# Mutating a minibinder against Mpv17

The target was the mitochondrial inner membrane protein Mpv17, from Tephritidae.

Target sequence: MSTSIRALITEGIRVGAIMGAGDALCQTWVENRELRNLDVNRMLRFASVGVVYVGPALKIWYGALDKIVSKSNPPMKRALKKMAIDQTAFAPAFIASLIGIFGLINGETTTVIKERFQNDYLSILSRNYMLWPAAQVINFSLVPLNYQVLYAQFVSLIWNTYLSMKLNDEQK

Starting minibinder: SKTAVLIAVLKLLIKQATEMYDEVEEDIEEEEESGEPPDYRLVLLKKVLKKFLSFLKAALRMVKKYAAQ

Nothing here was measured in a lab: all structures and all changes in binding are a model's predictions.

## 1. K2S, T3I, M20L

The first candidate combined K2S, T3I and M20L, and computed binding fell steeply. In the starting design, the first helix laid K2 against target T28 and W29, with T3 just grazing W29, and M20 against target Y147 and L150. Serine lacks lysine's reach, and leucine is less pliable than methionine, so either patch may have suffered. The model could not place the candidate reliably, and the starting design remained the parent.

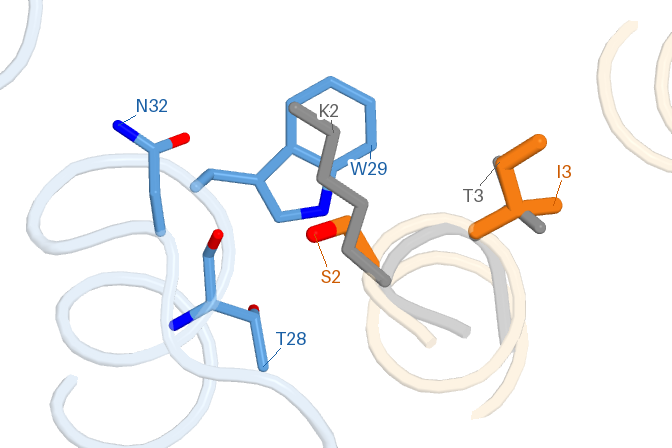
K2S and T3I laid onto the parent's pose near target T28, W29 and N32, with old side chains in gray, new ones in orange and target residues in blue. Here and below, any dashes link polar atoms that lie close in one sampled model; the discussion ignores those that don't recur across predictions.

## 2. V24A

V24A left computed binding about level. Alanine gave up valine's side-chain contact with target Y147 but kept the backbone hydrogen bond to it. Meanwhile L42, on the binder's second helix, came into contact with the same tyrosine, perhaps making up the difference. The parent kept its valine.

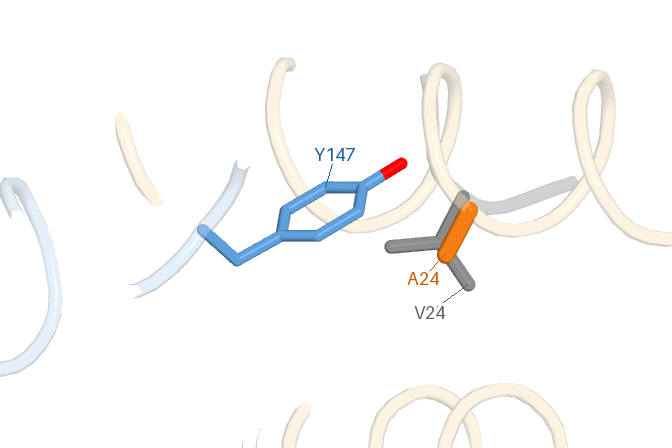
V24A beside target Y147.

## 3. L44F

With L44F, computed binding went up. This second-helix position touched target L142 both before and after the mutation. A phenylalanine ring may cover that nonpolar side chain more fully in this parent, although no new partner appeared to account for the gain. The candidate became the parent.

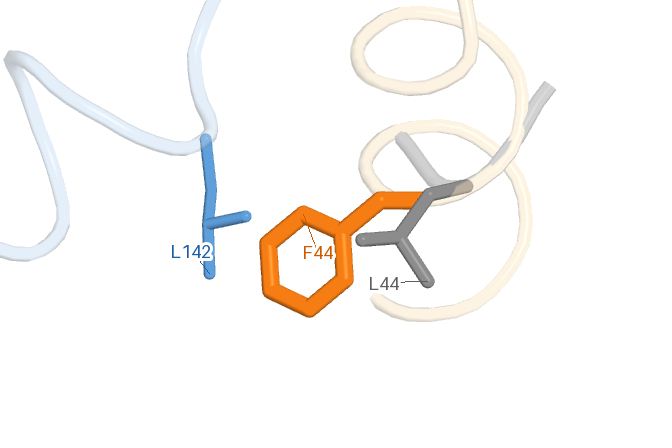
L44F next to target L142.

## 4. V5A, L12W, E19I

V5A, L12W and E19I together sent computed binding far down. All lie along the first helix, where V5 had rested on target A24 and T28, L12 had met target A17, and E19 had formed a salt bridge with target R14. The candidate shrank one nonpolar contact, greatly enlarged another and removed the charge needed for the bridge. With no dependable pose, these possible causes could not be separated.

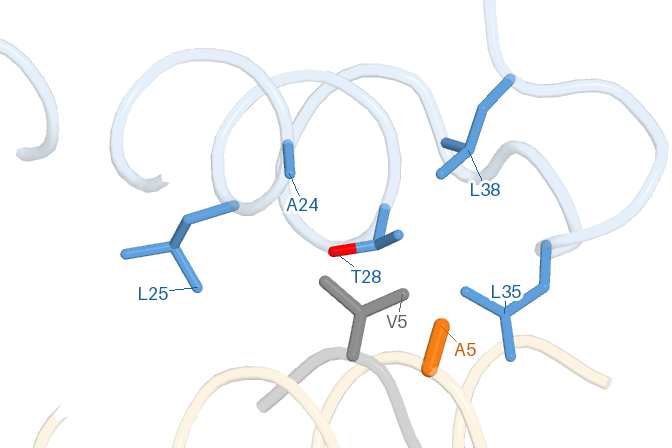
V5A among target A24, L25, T28, L35 and L38.

## 5. V24A

V24A was tried again, now on the parent carrying F44, and computed binding went down. The contacts changed just as before: position 24 kept only its backbone hydrogen bond to target Y147, and binder L42 picked up the tyrosine. They do not explain the different outcome, which suggests that this mutation's effect depends on the rest of the binder.

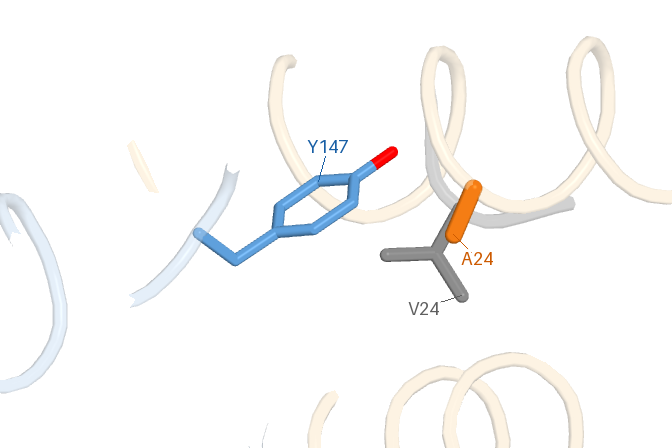
V24A and target Y147.

## 6. E19D, E23M, K51R

Next came E19D, E23M and K51R, with a large drop in computed binding. The parent's E19 and E23 both formed salt bridges with target R14, and E23 also lay against target Y147. Aspartate keeps the charge on a shorter arm and methionine has none, so weakening both bridges at once is a plausible cause. K51, on the second helix, had no lasting contact with the target. The candidate's own pose was too uncertain to check.

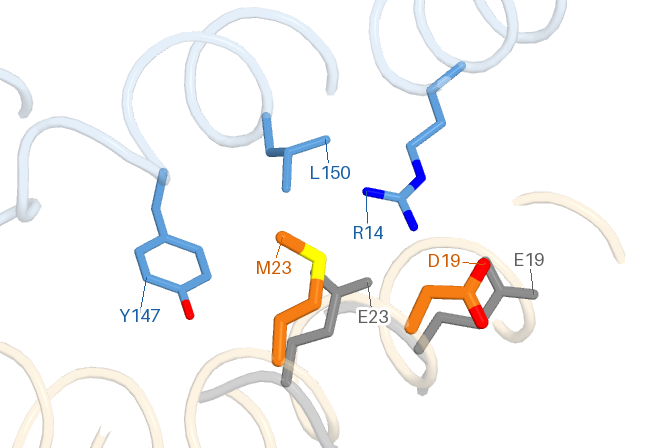
E23M and E19D near target R14, Y147 and L150.

## 7. L6V, D27E, R41H

Computed binding also dropped sharply with L6V, D27E and R41H. In the parent, L6 touched target L25 and W29, D27 hydrogen-bonded to target Y147, and R41 lay along target L142 and P144. Valine and histidine have less reach than the residues they replaced, while glutamate's extra carbon could misalign a hydrogen bond. No trustworthy complex emerged to show which mattered.

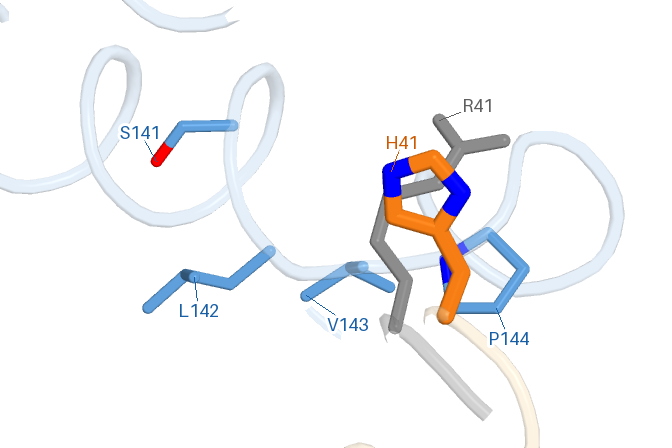
R41H beside target S141, L142, V143 and P144.

## 8. E23M, F44L, K47E

A candidate carrying E23M, F44L and K47E showed much lower computed binding and could not be positioned with confidence. It removed the charge that paired E23 with target R14 and undid the earlier gain beside target L142. It also reversed the charge at binder position 47, which made no regular target contact but could influence the second helix. The loss belongs to the combination.

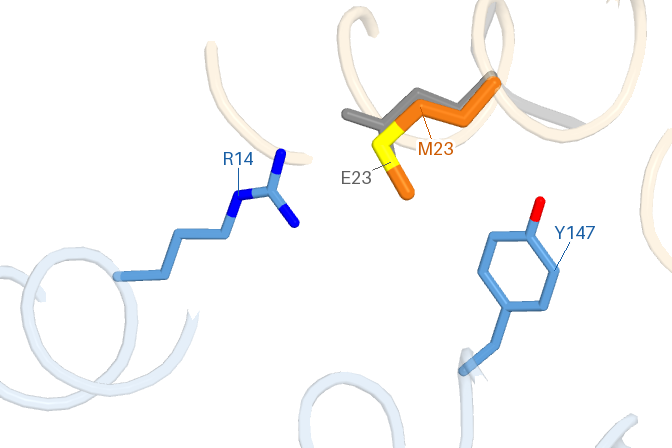
E23M with target R14 and Y147.

## 9. S1Y, K2R, L13I

S1Y, K2R and L13I brought computed binding down heavily. At the binder's tip, S1 had only brushed target L35, while K2 touched target T28 and W29 and hydrogen-bonded to W29 and N32. L13 had sat against target F154 and L157. Arginine preserves charge and isoleucine preserves size, but both alter shape, and tyrosine adds considerable bulk. The pose was left unresolved, and so was the cause.

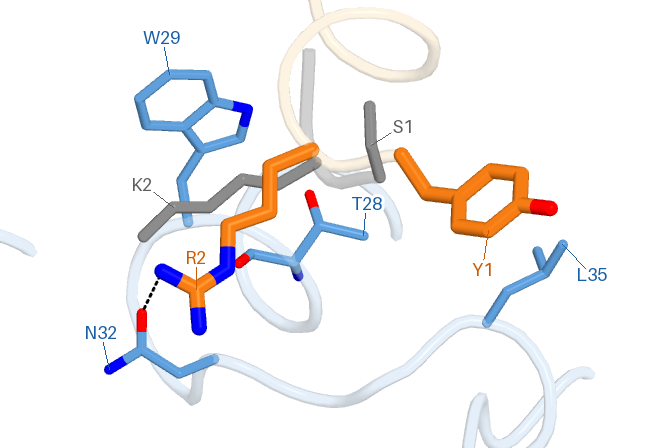
K2R and S1Y near target T28, W29, N32 and L35.

## 10. L13F

On its own, L13F cut computed binding drastically, and no convincing pose remained. Leucine had fitted against target F154 and L157 from the middle of the first helix. Phenylalanine is also hydrophobic, so the likely problem is the shape of its broad, rigid ring. Here a single mutation was responsible, making this the clearest evidence for keeping a particular side chain.

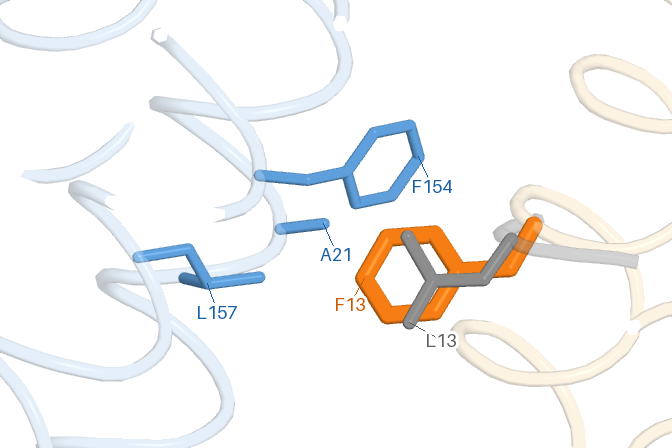
L13F among target A21, F154 and L157.

## 11. S1V, L6F, R41I

The combination of S1V, L6F and R41I took computed binding far below the parent's. S1 was marginal, but a ring replacing L6 might crowd target L25 and W29. Isoleucine, though nonpolar, may be too short to follow target L142 and P144 as the arginine chain did. Both ideas remain guesses, since the model found no reliable arrangement.

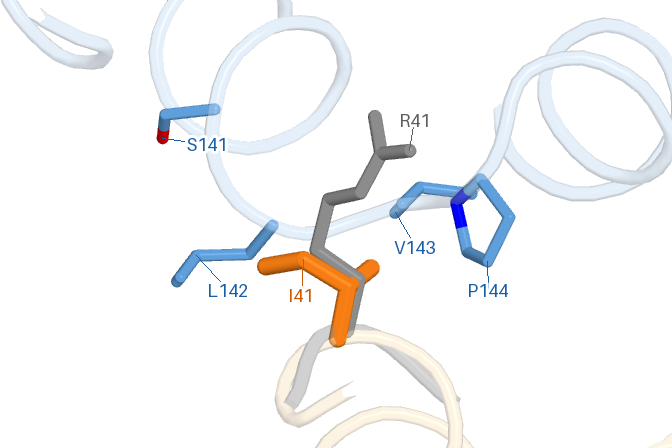
R41I laid onto the parent's pose beside target S141, L142, V143 and P144.

## 12. V5T, L12F, R41N

With V5T, L12F and R41N, computed binding plunged. Threonine put a hydroxyl where V5 had offered only nonpolar surface to target A24 and T28. Phenylalanine added bulk opposite target A17, and asparagine shortened the side chain facing target L142 and P144. Any of these might explain why the pose became uncertain.

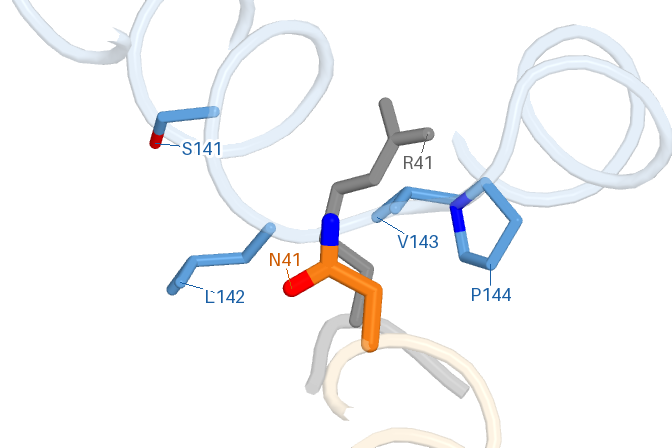
R41N near target S141, L142, V143 and P144.

## 13. K2H, M20F, V24E

K2H, M20F and V24E produced a steep decline in computed binding. Histidine may not span target T28, W29 and N32 as lysine did. The other mutations both bordered target Y147, replacing flexible M20 with a ring and nonpolar V24 with a charge that would be costly to bury. The model gave no firm pose in which to test these explanations.

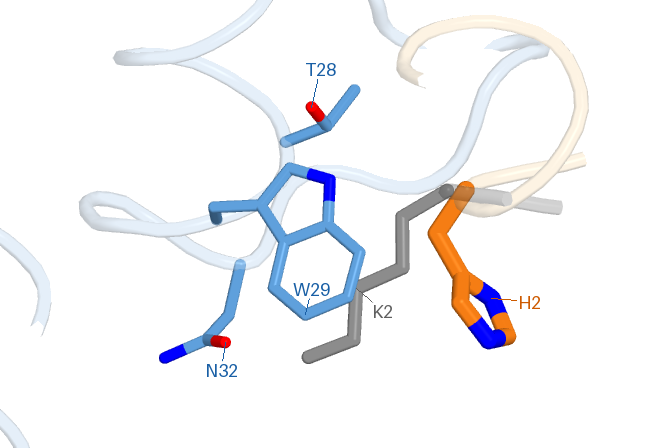
K2H laid onto the parent's pose near target T28, W29 and N32.

## 14. K2I, M20Y, F44Q

Computed binding went down a long way with K2I, M20Y and F44Q. Isoleucine cannot make lysine's side-chain hydrogen bonds near target N32, tyrosine may crowd target Y147 and L150, and glutamine offers target L142 a polar partner. Again the pose was unreliable. Every replacement of K2 or M20 so far had fared badly, though always alongside other mutations.

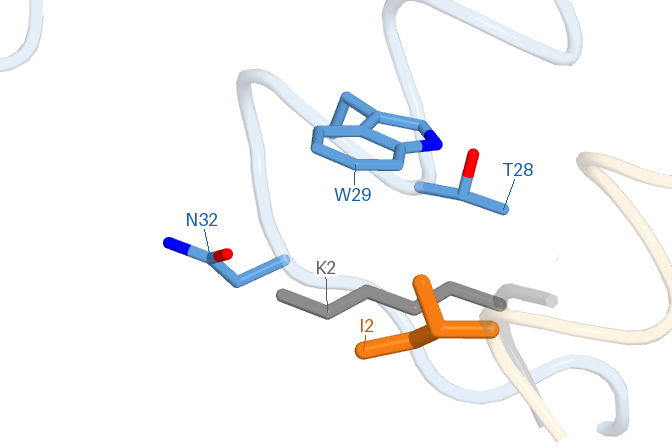
K2I beside target T28, W29 and N32.

## 15. A4E, F44L, L49A

A4E, F44L and L49A raised computed binding. On the first helix, E4 made a faint contact with target L35 that alanine had lacked. On the second, the restored L44 still touched target L142, and position 49 had no steady target partner before or after. These small differences hardly explain the gain, but they show that the ring at 44 was dispensable in this combination. All three mutations passed into the new parent.

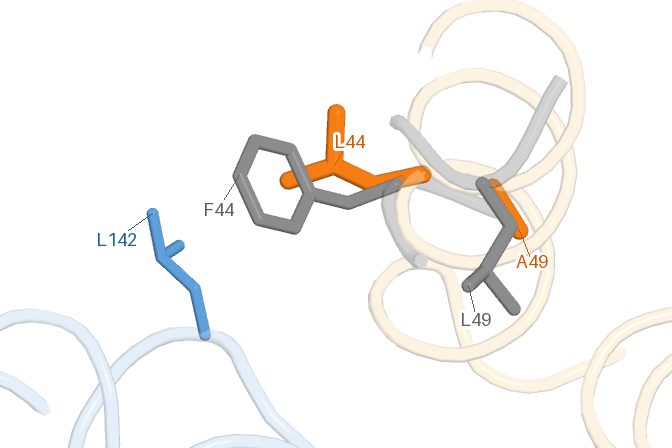
F44L and L49A, with target L142.

## 16. Y40F

Y40F made no appreciable difference to computed binding. The tyrosine, on the second helix, had only skimmed target S141, and without the hydroxyl even that contact faded. It apparently contributed little, and the parent was unchanged.

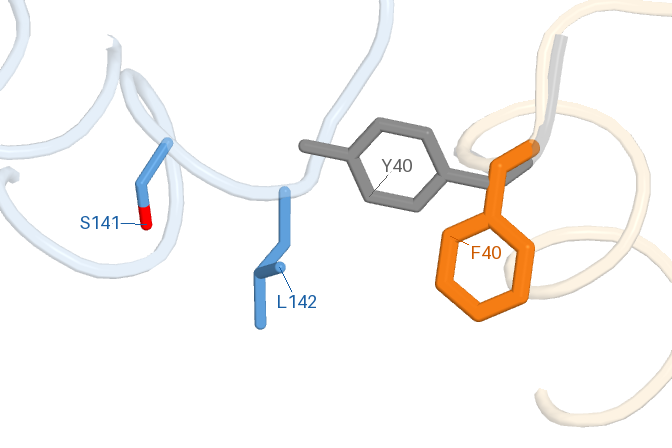
Y40F near target S141 and L142.

## 17. S1T, L12Y, L44F

After S1T, L12Y and L44F, computed binding was far lower, with no credible pose. Threonine was a small change at the tip near target L35, and F44 had previously been accommodated beside target L142. Suspicion therefore falls on the tyrosine replacing L12, opposite target A17. Tryptophan and phenylalanine there had also accompanied large losses, hinting at limited room, although none was tested alone.

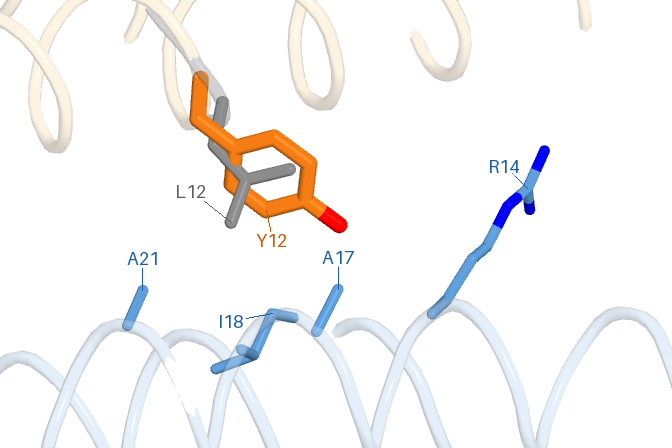
L12Y among target R14, A17, I18 and A21.

## 18. E23M, V24A, P37E

With E23M, V24A and the loop mutation P37E, computed binding went up. M23 lost the salt bridge to target R14, but both M23 and A24 lay against target Y147 and kept their backbone hydrogen bonds to it. Position 37 still had no regular target contact.

Elsewhere, binder K2 regained a hydrogen bond to target N32, Q16 formed one with target Q153, and L12 reached target I18. Binder L6 lost target W29, and L45 lost target P144. The binder seems to have settled slightly differently, with E19 still pairing with target R14. E23M had appeared in poor candidates and V24A had never helped alone, so no single mutation can take the credit. The candidate became the parent.

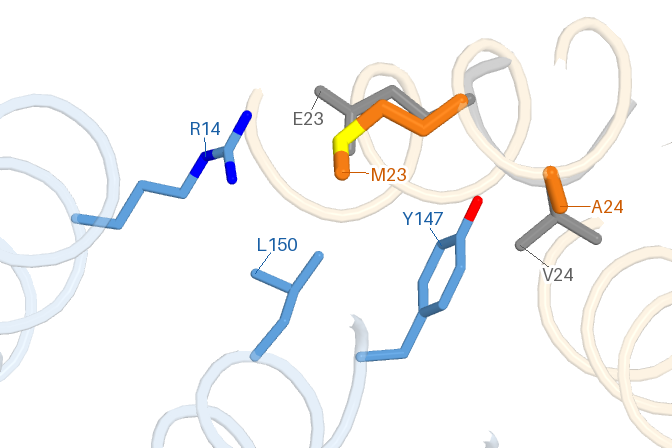
E23M and V24A near target R14, Y147 and L150.

## The final design

Candidate 18 was the best overall, with a confidently modelled interface and computed binding far above the starting design's. It carried A4E, E23M, V24A, P37E and L49A, with position 44 back at leucine.

Final sequence: SKTEVLIAVLKLLIKQATEMYDMAEEDIEEEEESGEEPDYRLVLLKKVAKKFLSFLKAALRMVKKYAAQ

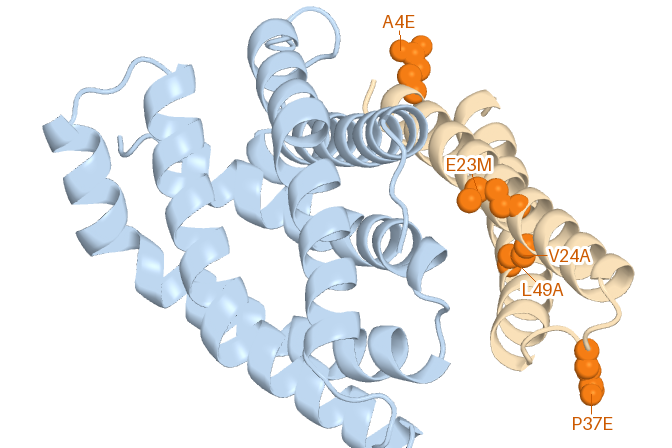
The final complex, with the target in pale blue, the binder in pale orange and side chains that differ from the start as orange spheres.

## What this target wants from a binder

The predictions favor a first helix lined with moderately sized nonpolar side chains: V5 against target A24 and T28, V9 against target A21 and L25, L12 against target A17 and I18, and L13 against target F154 and L157. Binder A17, M20 and F52 also meet target F154. Target Y147 is a hub, surrounded by binder M20, M23, A24, L42 and L45, with hydrogen bonds from D27 and the backbone at 23 and 24.

Polar contacts frame this surface. The favored design keeps K2 by target W29 and N32, Q16 by target R14 and Q153, and an acidic E19 paired with R14, whereas the charge at 23 proved expendable in one combination. On the second helix, it keeps the long R41 along target L142 and P144, and either leucine or phenylalanine at 44 can meet L142.

Above all, the predictions argue against phenylalanine at 13. More tentatively, because those mutations came in groups, they discourage rings at 6, 12 and 20, a smaller or polar residue at 5, shorter side chains at 41, and replacing K2 or E19.